Side-chain swaps in a minibinder against a Butyricimonas DUF6266 protein

The target is a DUF6266 family protein from Butyricimonas, possibly a single domain of it: MAEIDSDFVQTLSGKIGGVSVVERYGKKFARLLPGTYHDAQSEEQLQQRGKLKAVTVLYQRMKDSPIRRIWRVAAIGLPMSGYNLFLKRNIHAFRGDGFVADYSQLHFSEGVRQQAENLNLETMSDGNFTLHWTCNPDTASSSHTDQLLIILIEEKTSFLPLYIATTVCRADENYTFRLPAGVSLPSHLYCFFSNENFYQFSNDKHFQL

The starting minibinder is: QEDERSEAKQEAYELFADFFNRFLRSGSSGNDEFLDRFFDFMSAFFRGNNIDDDELMEMMLRILE

This is the structural model for those sequences.
Amino acid sequence: MAEIDSDFVQTLSGKIGGVSVVERYGKKFARLLPGTYHDAQSEEQLQQRGKLKAVTVLYQRMKDSPIRRIWRVAAIGLPMSGYNLFLKRNIHAFRGDGFVADYSQLHFSEGVRQQAENLNLETMSDGNFTLHWTCNPDTASSSHTDQLLIILIEEKTSFLPLYIATTVCRADENYTFRLPAGVSLPSHLYCFFSNENFYQFSNDKHFQL
Amino acid sequence: QEDERSEAKQEAYELFADFFNRFLRSGSSGNDEFLDRFFDFMSAFFRGNNIDDDELMEMMLRILE
Repeated sequence: MAEIDSDFVQTLSGKIGGVSVVERYGKKFARLLPGTYHDAQSEEQLQQRGKLKAVTVLYQRMKDSPIRRIWRVAAIGLPMSGYNLFLKRNIHAFRGDGFVADYSQLHFSEGVRQQAENLNLETMSDGNFTLHWTCNPDTASSSHTDQLLIILIEEKTSFLPLYIATTVCRADENYTFRLPAGVSLPSHLYCFFSNENFYQFSNDKHFQL
Repeated sequence: QEDERSEAKQEAYELFADFFNRFLRSGSSGNDEFLDRFFDFMSAFFRGNNIDDDELMEMMLRILE
């Protein structure tokens, strides 16, 4: 299997305007697939299809966020698109019926920018939440001016994530907030940093609220 | 020239859809092995056809509807 896919990648490293590489690739793959052509849609097939759909719909619905840019950048140097990478990183968080099975397995950011040290969440007695962290030293992959970014998912409406571009930077070392109006618990935060110009991102960190 | 691009995109979608359906039918091993093969195909298809990220997602949405 892996050797076949490597050969396929090498075969498809052709150029625009030549013989249809897509047609040749499809024929080559068809010869190498197992010969199970008449299976009805099995329960396993329906489960995989349901997971693929759920992750794809999630990616589509986040088009008004920086998700496209985040995952395109994360895929630099890989032979896959940002969407492919997002799908690969997130499909195991879903059940076949399209609901999230494990919110800690969802990832909305991946990259080479440093995540904050000691990032943690405190639930305040007044109903507020406070994120705390330690600002990293300035390096090629970390700056005091890096912006805190948050994705919020309410379990009740799990396919309606909210993107929050904060005005908080890495040097602030804390951020106190309330849930937006109409958002109920349980909810989930995915916290990460970007540089000022939004072309490098950190891995996210998950918190259950 | 527009017609040639549109025809090429339709041909790419048809190949993608045919292969995608064969992958779903061919999954006889564990889910992780199947998914590894599927993502290797997605990567190779993306590179080999100069498909942008949103086009690939739209192909998936179209076939999964």

Every structure and outcome here is a computed prediction, and none has been tested by experiment.

What happens when the binder's Arg22 goes to Glu, Phe23 to Leu and Glu58 to Ala? The design scores level with the start, which remains the reference, the best design so far. Both first-helix positions give up the target's Leu33, and Ala58 loses a faint touch on target Gln60. The binder shifts, however, bringing Glu22 to target Phe8 and its own Phe34 to target Leu52, which may compensate.

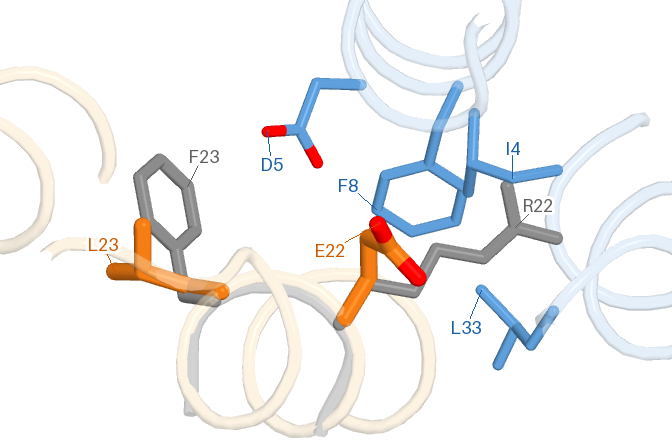
Arg22 to Glu and Phe23 to Leu near target Phe8 and Leu33, with old side chains gray, new ones orange and target residues blue. Only one of the repeated predictions is pictured each time, with dashes for its possible hydrogen bonds; a bond that most other predictions lack is treated as absent in the text.

How about Arg37 to Ala and Ser43 to Ala, both in the second helix? This is a better predicted binder and becomes the reference. Arg37 only grazed the target's Leu33 and Pro34, and Ala37 lets go of them. Ala43 lies against target Met80, as the serine did. Alanine favors helices and suits a greasy neighbor, which may help, but the pose also moves and neither swap can be credited alone.

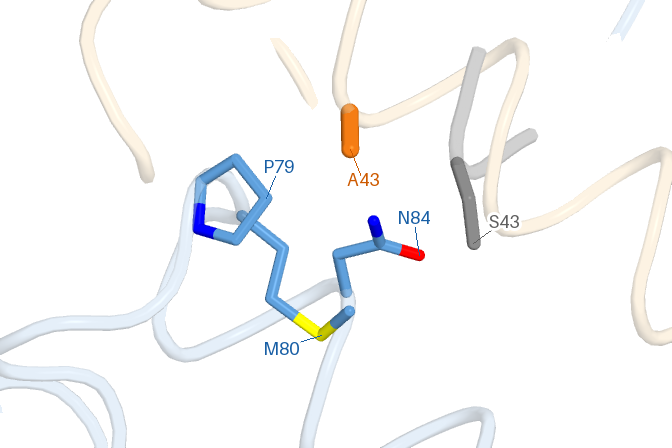
Ser43 to Ala beside target Pro79, Met80 and Asn84.

What do Leu24 to Met and Phe46 to Gln do? They score above the reference, and both are carried forward. Leu24 hardly reached the target's Gln45 and Arg49, whereas the longer, flexible methionine rests along Gln45 and Gln48. Gln46 trades the ring's contact with target Met80 and Ser81 for a hydrogen bond to Ser81. In the shifted pose, binder Asp32 also bonds to target His92 and binder Asp36 pairs with target Lys88, so the gain may be spread widely.

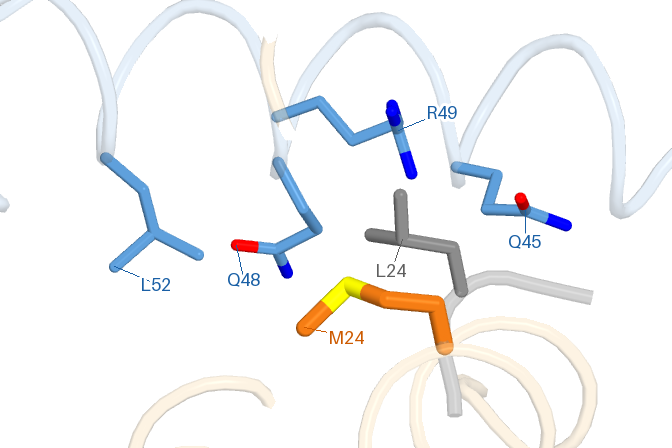
Leu24 to Met among target Gln45, Gln48, Arg49 and Leu52.

Suppose Ala37 goes to Val, Asp53 to Ile and Asp54 to Ala? The design falls far below the reference. Asp53, in the third helix, hydrogen-bonded to the target's Ser81 and the backbone of Gly82 and Tyr83; isoleucine can only lean on Tyr83. Ala54 forfeits a salt bridge to target Arg68, while Val37 moves from target Ile4 to Tyr25 and Lys28. Replacing both acids with nonpolar groups at this polar site is the likely cost, though their shares are unknown.

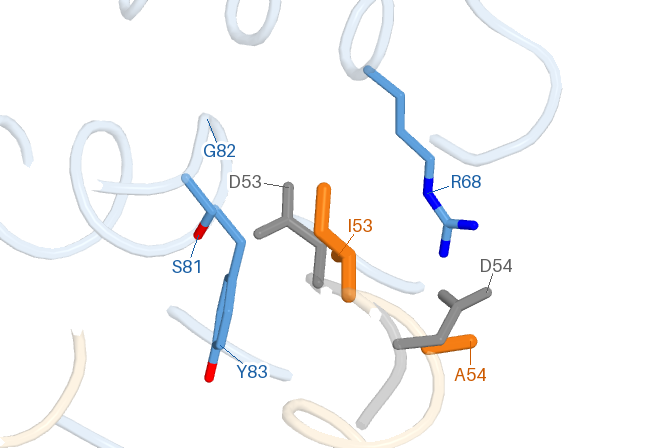
Asp53 to Ile and Asp54 to Ala facing target Arg68, Ser81, Gly82 and Tyr83.

Do Phe39 to Ile, Ala44 to Pro and Met57 to Ile change anything? The prediction hardly moves, and the reference stands. Ile39 covers the target's Leu87, Lys88 and Ile91 just as the ring did, and Ile57 keeps target Thr56, Tyr59 and Tyr83 while adding Gln60. One hydrophobic side chain seems to stand in for another. Pro44 brushes target Ile16, with no evident net penalty despite proline's tendency to disturb helices.

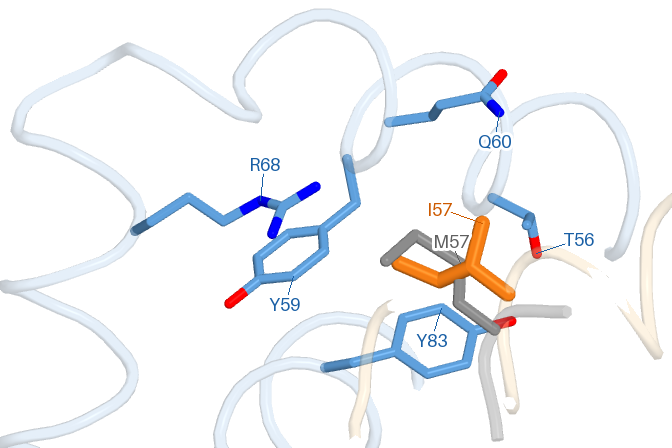
Met57 to Ile against target Thr56, Tyr59, Gln60 and Tyr83.

And Phe19 to Leu with Asp53 to Gly? The result is a tie, so neither is kept. Leu19 finds the target's Phe8 and Thr11, where the phenylalanine had no lasting partner. Gly53 loses the hydrogen bonds around target Ser81, while binder Asp40 gains a salt bridge to target Arg24. Those bonds are evidently dispensable in this setting, which points the fourth step's loss more toward Ala54, the bulk of Ile53, or the combination.

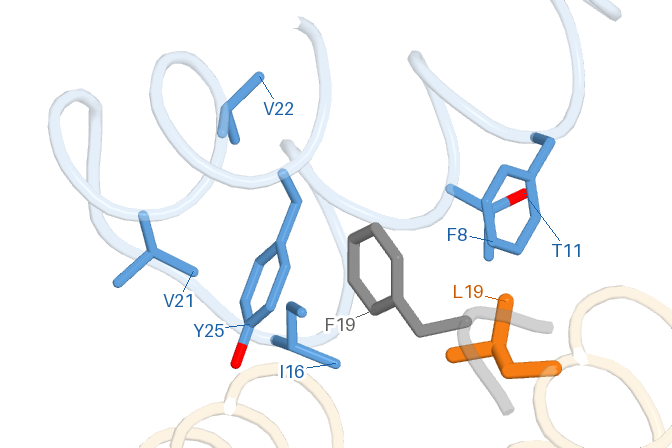
Phe19 to Leu near target Phe8, Thr11 and Ile16.

Where do Met24 to Asn, Ser28 to Lys and Met60 to Ile lead? They give a poorer predicted binder. Asn24 makes a backbone hydrogen bond with the target's Gln45 and touches Arg49, but leaves Gln48. Lys28, in a loop, reaches target Pro34, and Ile60 keeps target Leu52 while exchanging Thr56 for Tyr83. Shorter side chains may fit less snugly than the methionines, although the contacts show no clear culprit.

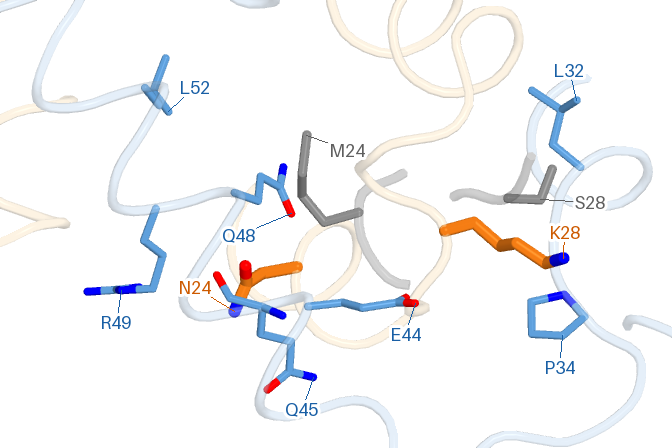
Met24 to Asn and Ser28 to Lys near target Pro34, Gln45, Gln48 and Arg49.

What of Phe23 to Met, Asp32 to Asn and Glu33 to Asp? The design scores about the same and is set aside. Met23 sits against the target's Phe29 instead of Ile4, and position 33 stays at the fringe, skimming target Leu32 instead of Met1. Asn32 preserves the hydrogen bond to target His92, which suggests that this bond needs no negative charge.

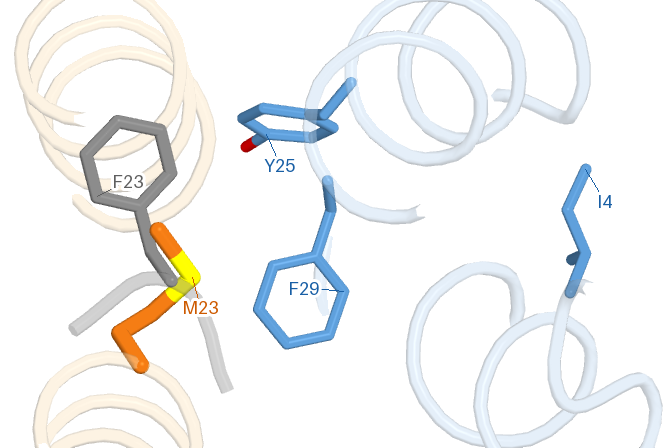
Phe23 to Met beside target Ile4, Tyr25 and Phe29.

How does the design take Phe39 to Glu and Ala43 to Glu? It scores below the reference. Glu39 gains a salt bridge to the target's Lys88 but abandons Leu87, Ile91 and a backbone hydrogen bond with Asn84. Glu43 still meets target Met80, now putting a charge beside a nonpolar side chain. The ion pair probably cannot repay the lost hydrophobic cover, though either glutamate could be responsible.

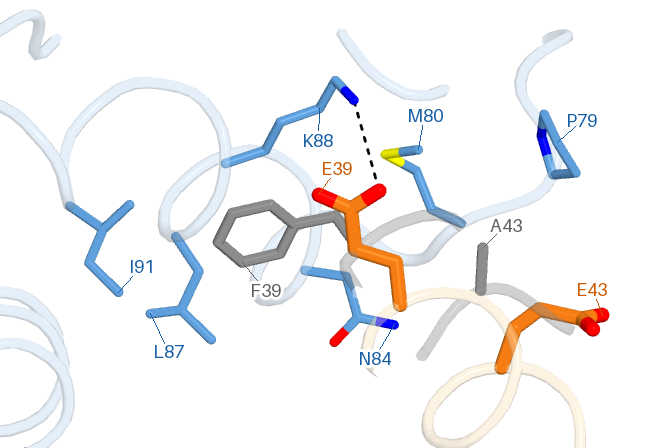
Phe39 to Glu and Ala43 to Glu facing target Met80, Leu87, Lys88 and Ile91.

What follows from Phe20 to Tyr, Arg25 to Asn and Met57 to Ile? Little changes in the prediction, and the reference holds. Tyr20 loosens the ring's hold on the target's Arg49 and Leu52. Asn25 leaves target Tyr37 for a backbone hydrogen bond with Gln45, and Ile57 again adds target Gln60. Small gains and losses may be cancelling.

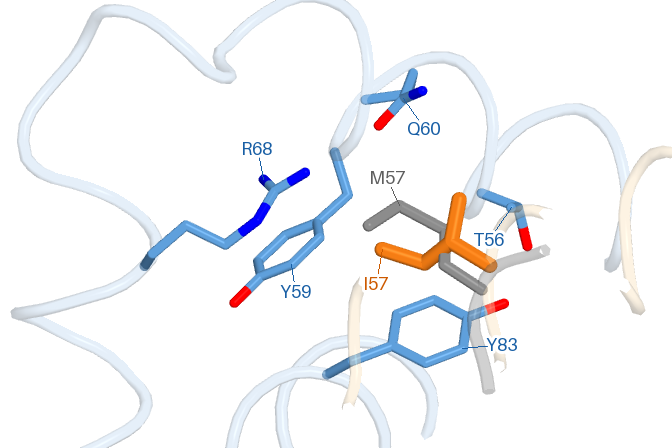
Met57 to Ile with target Thr56, Tyr59, Gln60 and Tyr83.

Does it matter if Arg25 goes to Lys, Glu33 to Val and Ala37 to Val? The design comes out even and is not carried forward. As the pose shifts, Lys25 keeps only a light touch on the target's Tyr37, Val33 settles on target Leu32, and Val37 again meets target Tyr25 and Lys28. Since Val37 is tolerated here, it is an unlikely main cause of the fourth step's drop.

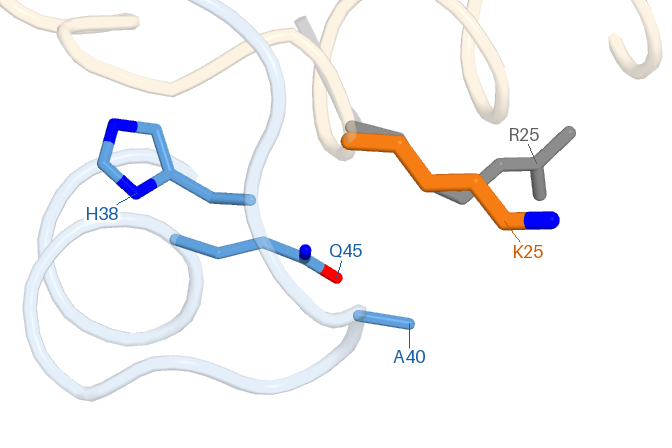
Arg25 to Lys near target His38, Ala40 and Gln45.

What about Arg22 to Gln and Leu56 to Met? This design scores alongside the reference without displacing it. Gln22 lies against the target's Phe8, where the arginine only skimmed Phe29. Met56 rests on target Tyr83 as leucine did, so that ring seems content with either nonpolar partner.

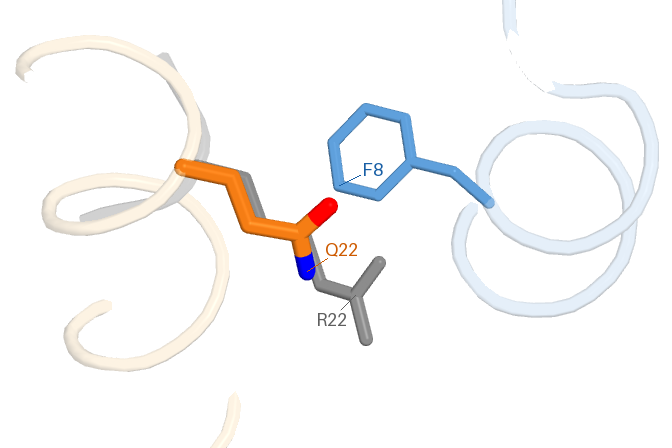
Arg22 to Gln next to target Phe8.

How do Phe39 to Ile, Met42 to Leu and Glu65 to Ala fare? Together they make a better predicted binder, the new reference. Ile39 retains the target's Leu87, Lys88 and Ile91 but drops the backbone bond with Asn84. Leu42 touches target Asn84 more lightly than methionine did, and the terminal position 65 has no stable contact either way. These contacts do not explain the gain. The pose shifts, bringing binder Phe34 and Leu35 onto target Gln48, so a better overall seating is possible.

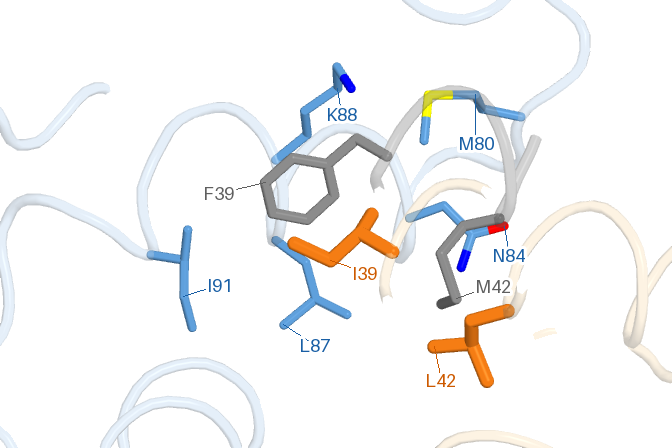
Phe39 to Ile and Met42 to Leu near target Asn84, Leu87, Lys88 and Ile91.

What comes of Ser26 to Lys and Arg47 to Leu? The prediction is essentially unchanged, so the reference stays. Lys26 reaches beyond the serine's glancing contacts to bond with the backbone of target Leu32 and lie along Leu33. Leu47 still touches target Pro79 but cannot hydrogen-bond to its backbone as arginine did. One bond may simply replace the other.

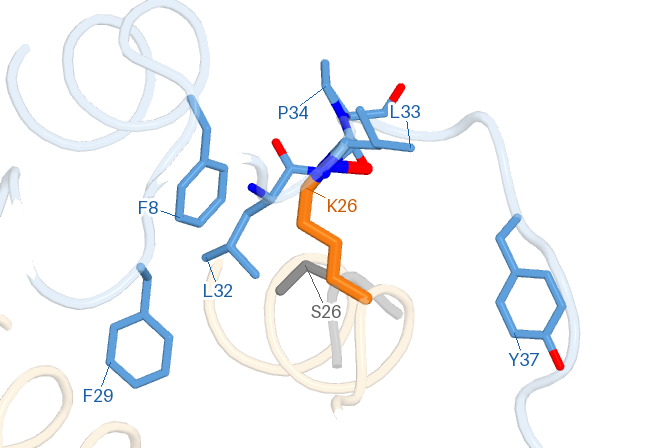
Ser26 to Lys beside target Leu32, Leu33 and Pro34.

Suppose Phe16 goes to Ala, Asn21 to Tyr and Met57 to Ile? The design drops below the reference. Position 16 has no lasting target contact before or after, Tyr21 just grazes the target's Arg49, and Ile57 keeps methionine's partners. Yet the pose moves, and binder Phe20 and Met24 lose target Arg49 and Gln45 respectively. Ile57 was tolerated earlier, so suspicion falls on the first helix, where Phe16 may support the binder's own fold.

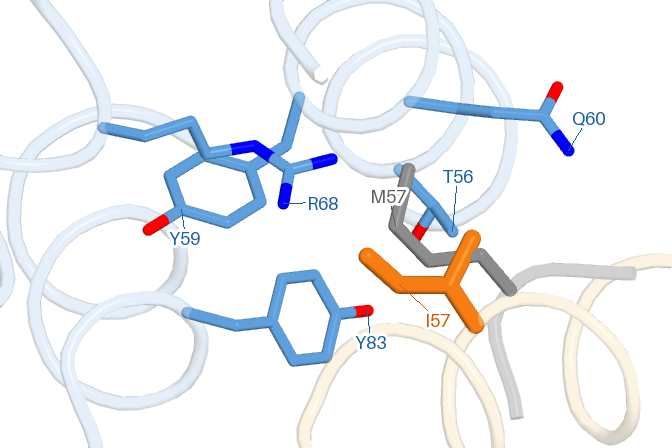
Met57 to Ile among target Thr56, Tyr59, Gln60 and Tyr83.

And Asp18 to Val with Phe19 to Tyr? They score on a par with the reference and are left behind. Position 18 stays clear of the target, while Tyr19 spreads from target Leu12 to Phe8 and Ile16 as well. Binder Asp32 meanwhile loses target His92, which may offset the wider contact.

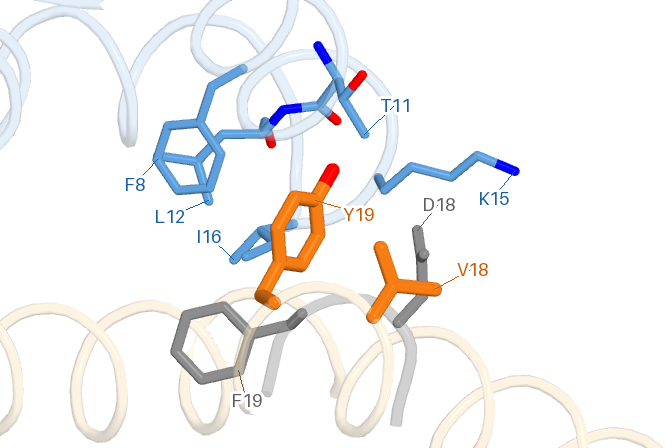
Phe19 to Tyr and Asp18 to Val near target Phe8, Leu12 and Ile16.

What do Asp18 to Tyr and Met57 to Tyr bring? The predicted binding is poorer. Tyr18 reaches the target's Thr11, and Tyr57 keeps all of methionine's partners while extending to target Arg68, so lost contacts at these positions cannot be the reason. A rigid ring may crowd a site that accepts methionine and isoleucine, but Tyr18 could also be at fault.

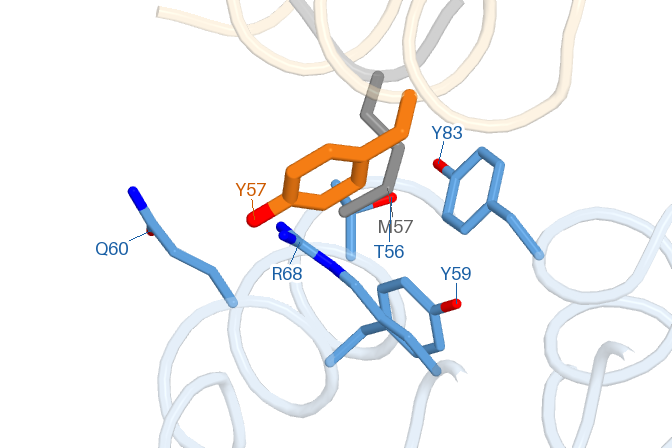
Met57 to Tyr among target Thr56, Tyr59, Gln60, Arg68 and Tyr83.

How does the design respond to Ile39 to Ala and Leu56 to Tyr? It scores below the reference, and the swaps are dropped. Ala39 still touches the target's Lys88 but no longer reaches Leu87 and Ile91, and the pose shifts. Tyr56 keeps leucine's contact with target Tyr83. Its bulk may contribute, but the same hydrophobic patch was uncovered by Glu39, making that the likelier cause.

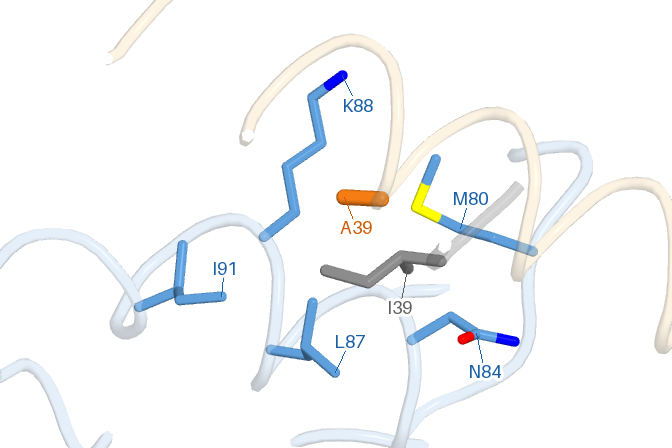
Ile39 to Ala facing target Leu87, Lys88 and Ile91.

The best design overall is therefore that of the thirteenth step, carrying Leu24 to Met, Arg37 to Ala, Phe39 to Ile, Met42 to Leu, Ser43 to Ala, Phe46 to Gln and Glu65 to Ala. It scores far above the start, with a confidently predicted interface. Its sequence is: QEDERSEAKQEAYELFADFFNRFMRSGSSGNDEFLDAFIDFLAAFQRGNNIDDDELMEMMLRILA

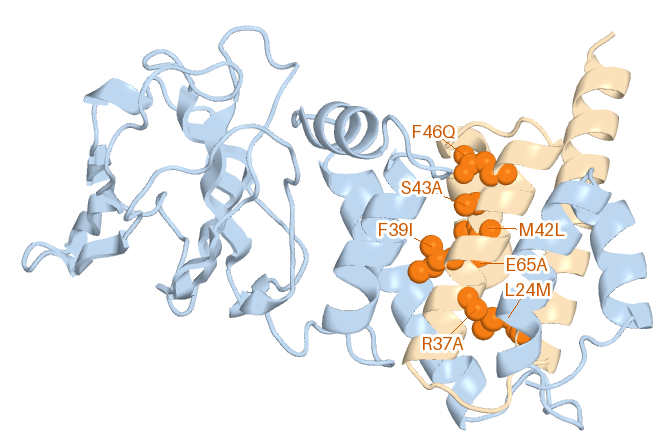
The final complex, with the target pale blue, the binder pale orange and the side chains that differ from the start as orange spheres.

So what does this target want from a binder? The predictions favor a sizeable hydrophobic residue, isoleucine or phenylalanine, at binder position 39 over target Leu87 and Ile91. They favor methionine at 24 along target Gln45 and Gln48, alanine at 43 beside target Met80, leucine or methionine at 56 against target Tyr83, and methionine or isoleucine at 57 between target Thr56 and Tyr83. Binder Leu35, Phe38 and Leu64 cover target Leu52, though they were never varied.

Among polar contacts, the favored design has Gln46 bonding to target Ser81, Asp54 pairing with target Arg68, and Asp32 bonding to target His92, where asparagine also serves. Binder Asp53 bonds to the target around Ser81 but can give way to glycine.

The predictions argue against a small or charged residue at 39, against nonpolar replacements for both Asp53 and Asp54, and more tentatively against tyrosine at 56 or 57 or trimming Phe16. Extra contacts around the first helix did not reliably help. Because the swaps always came in groups, each of these preferences is an inference.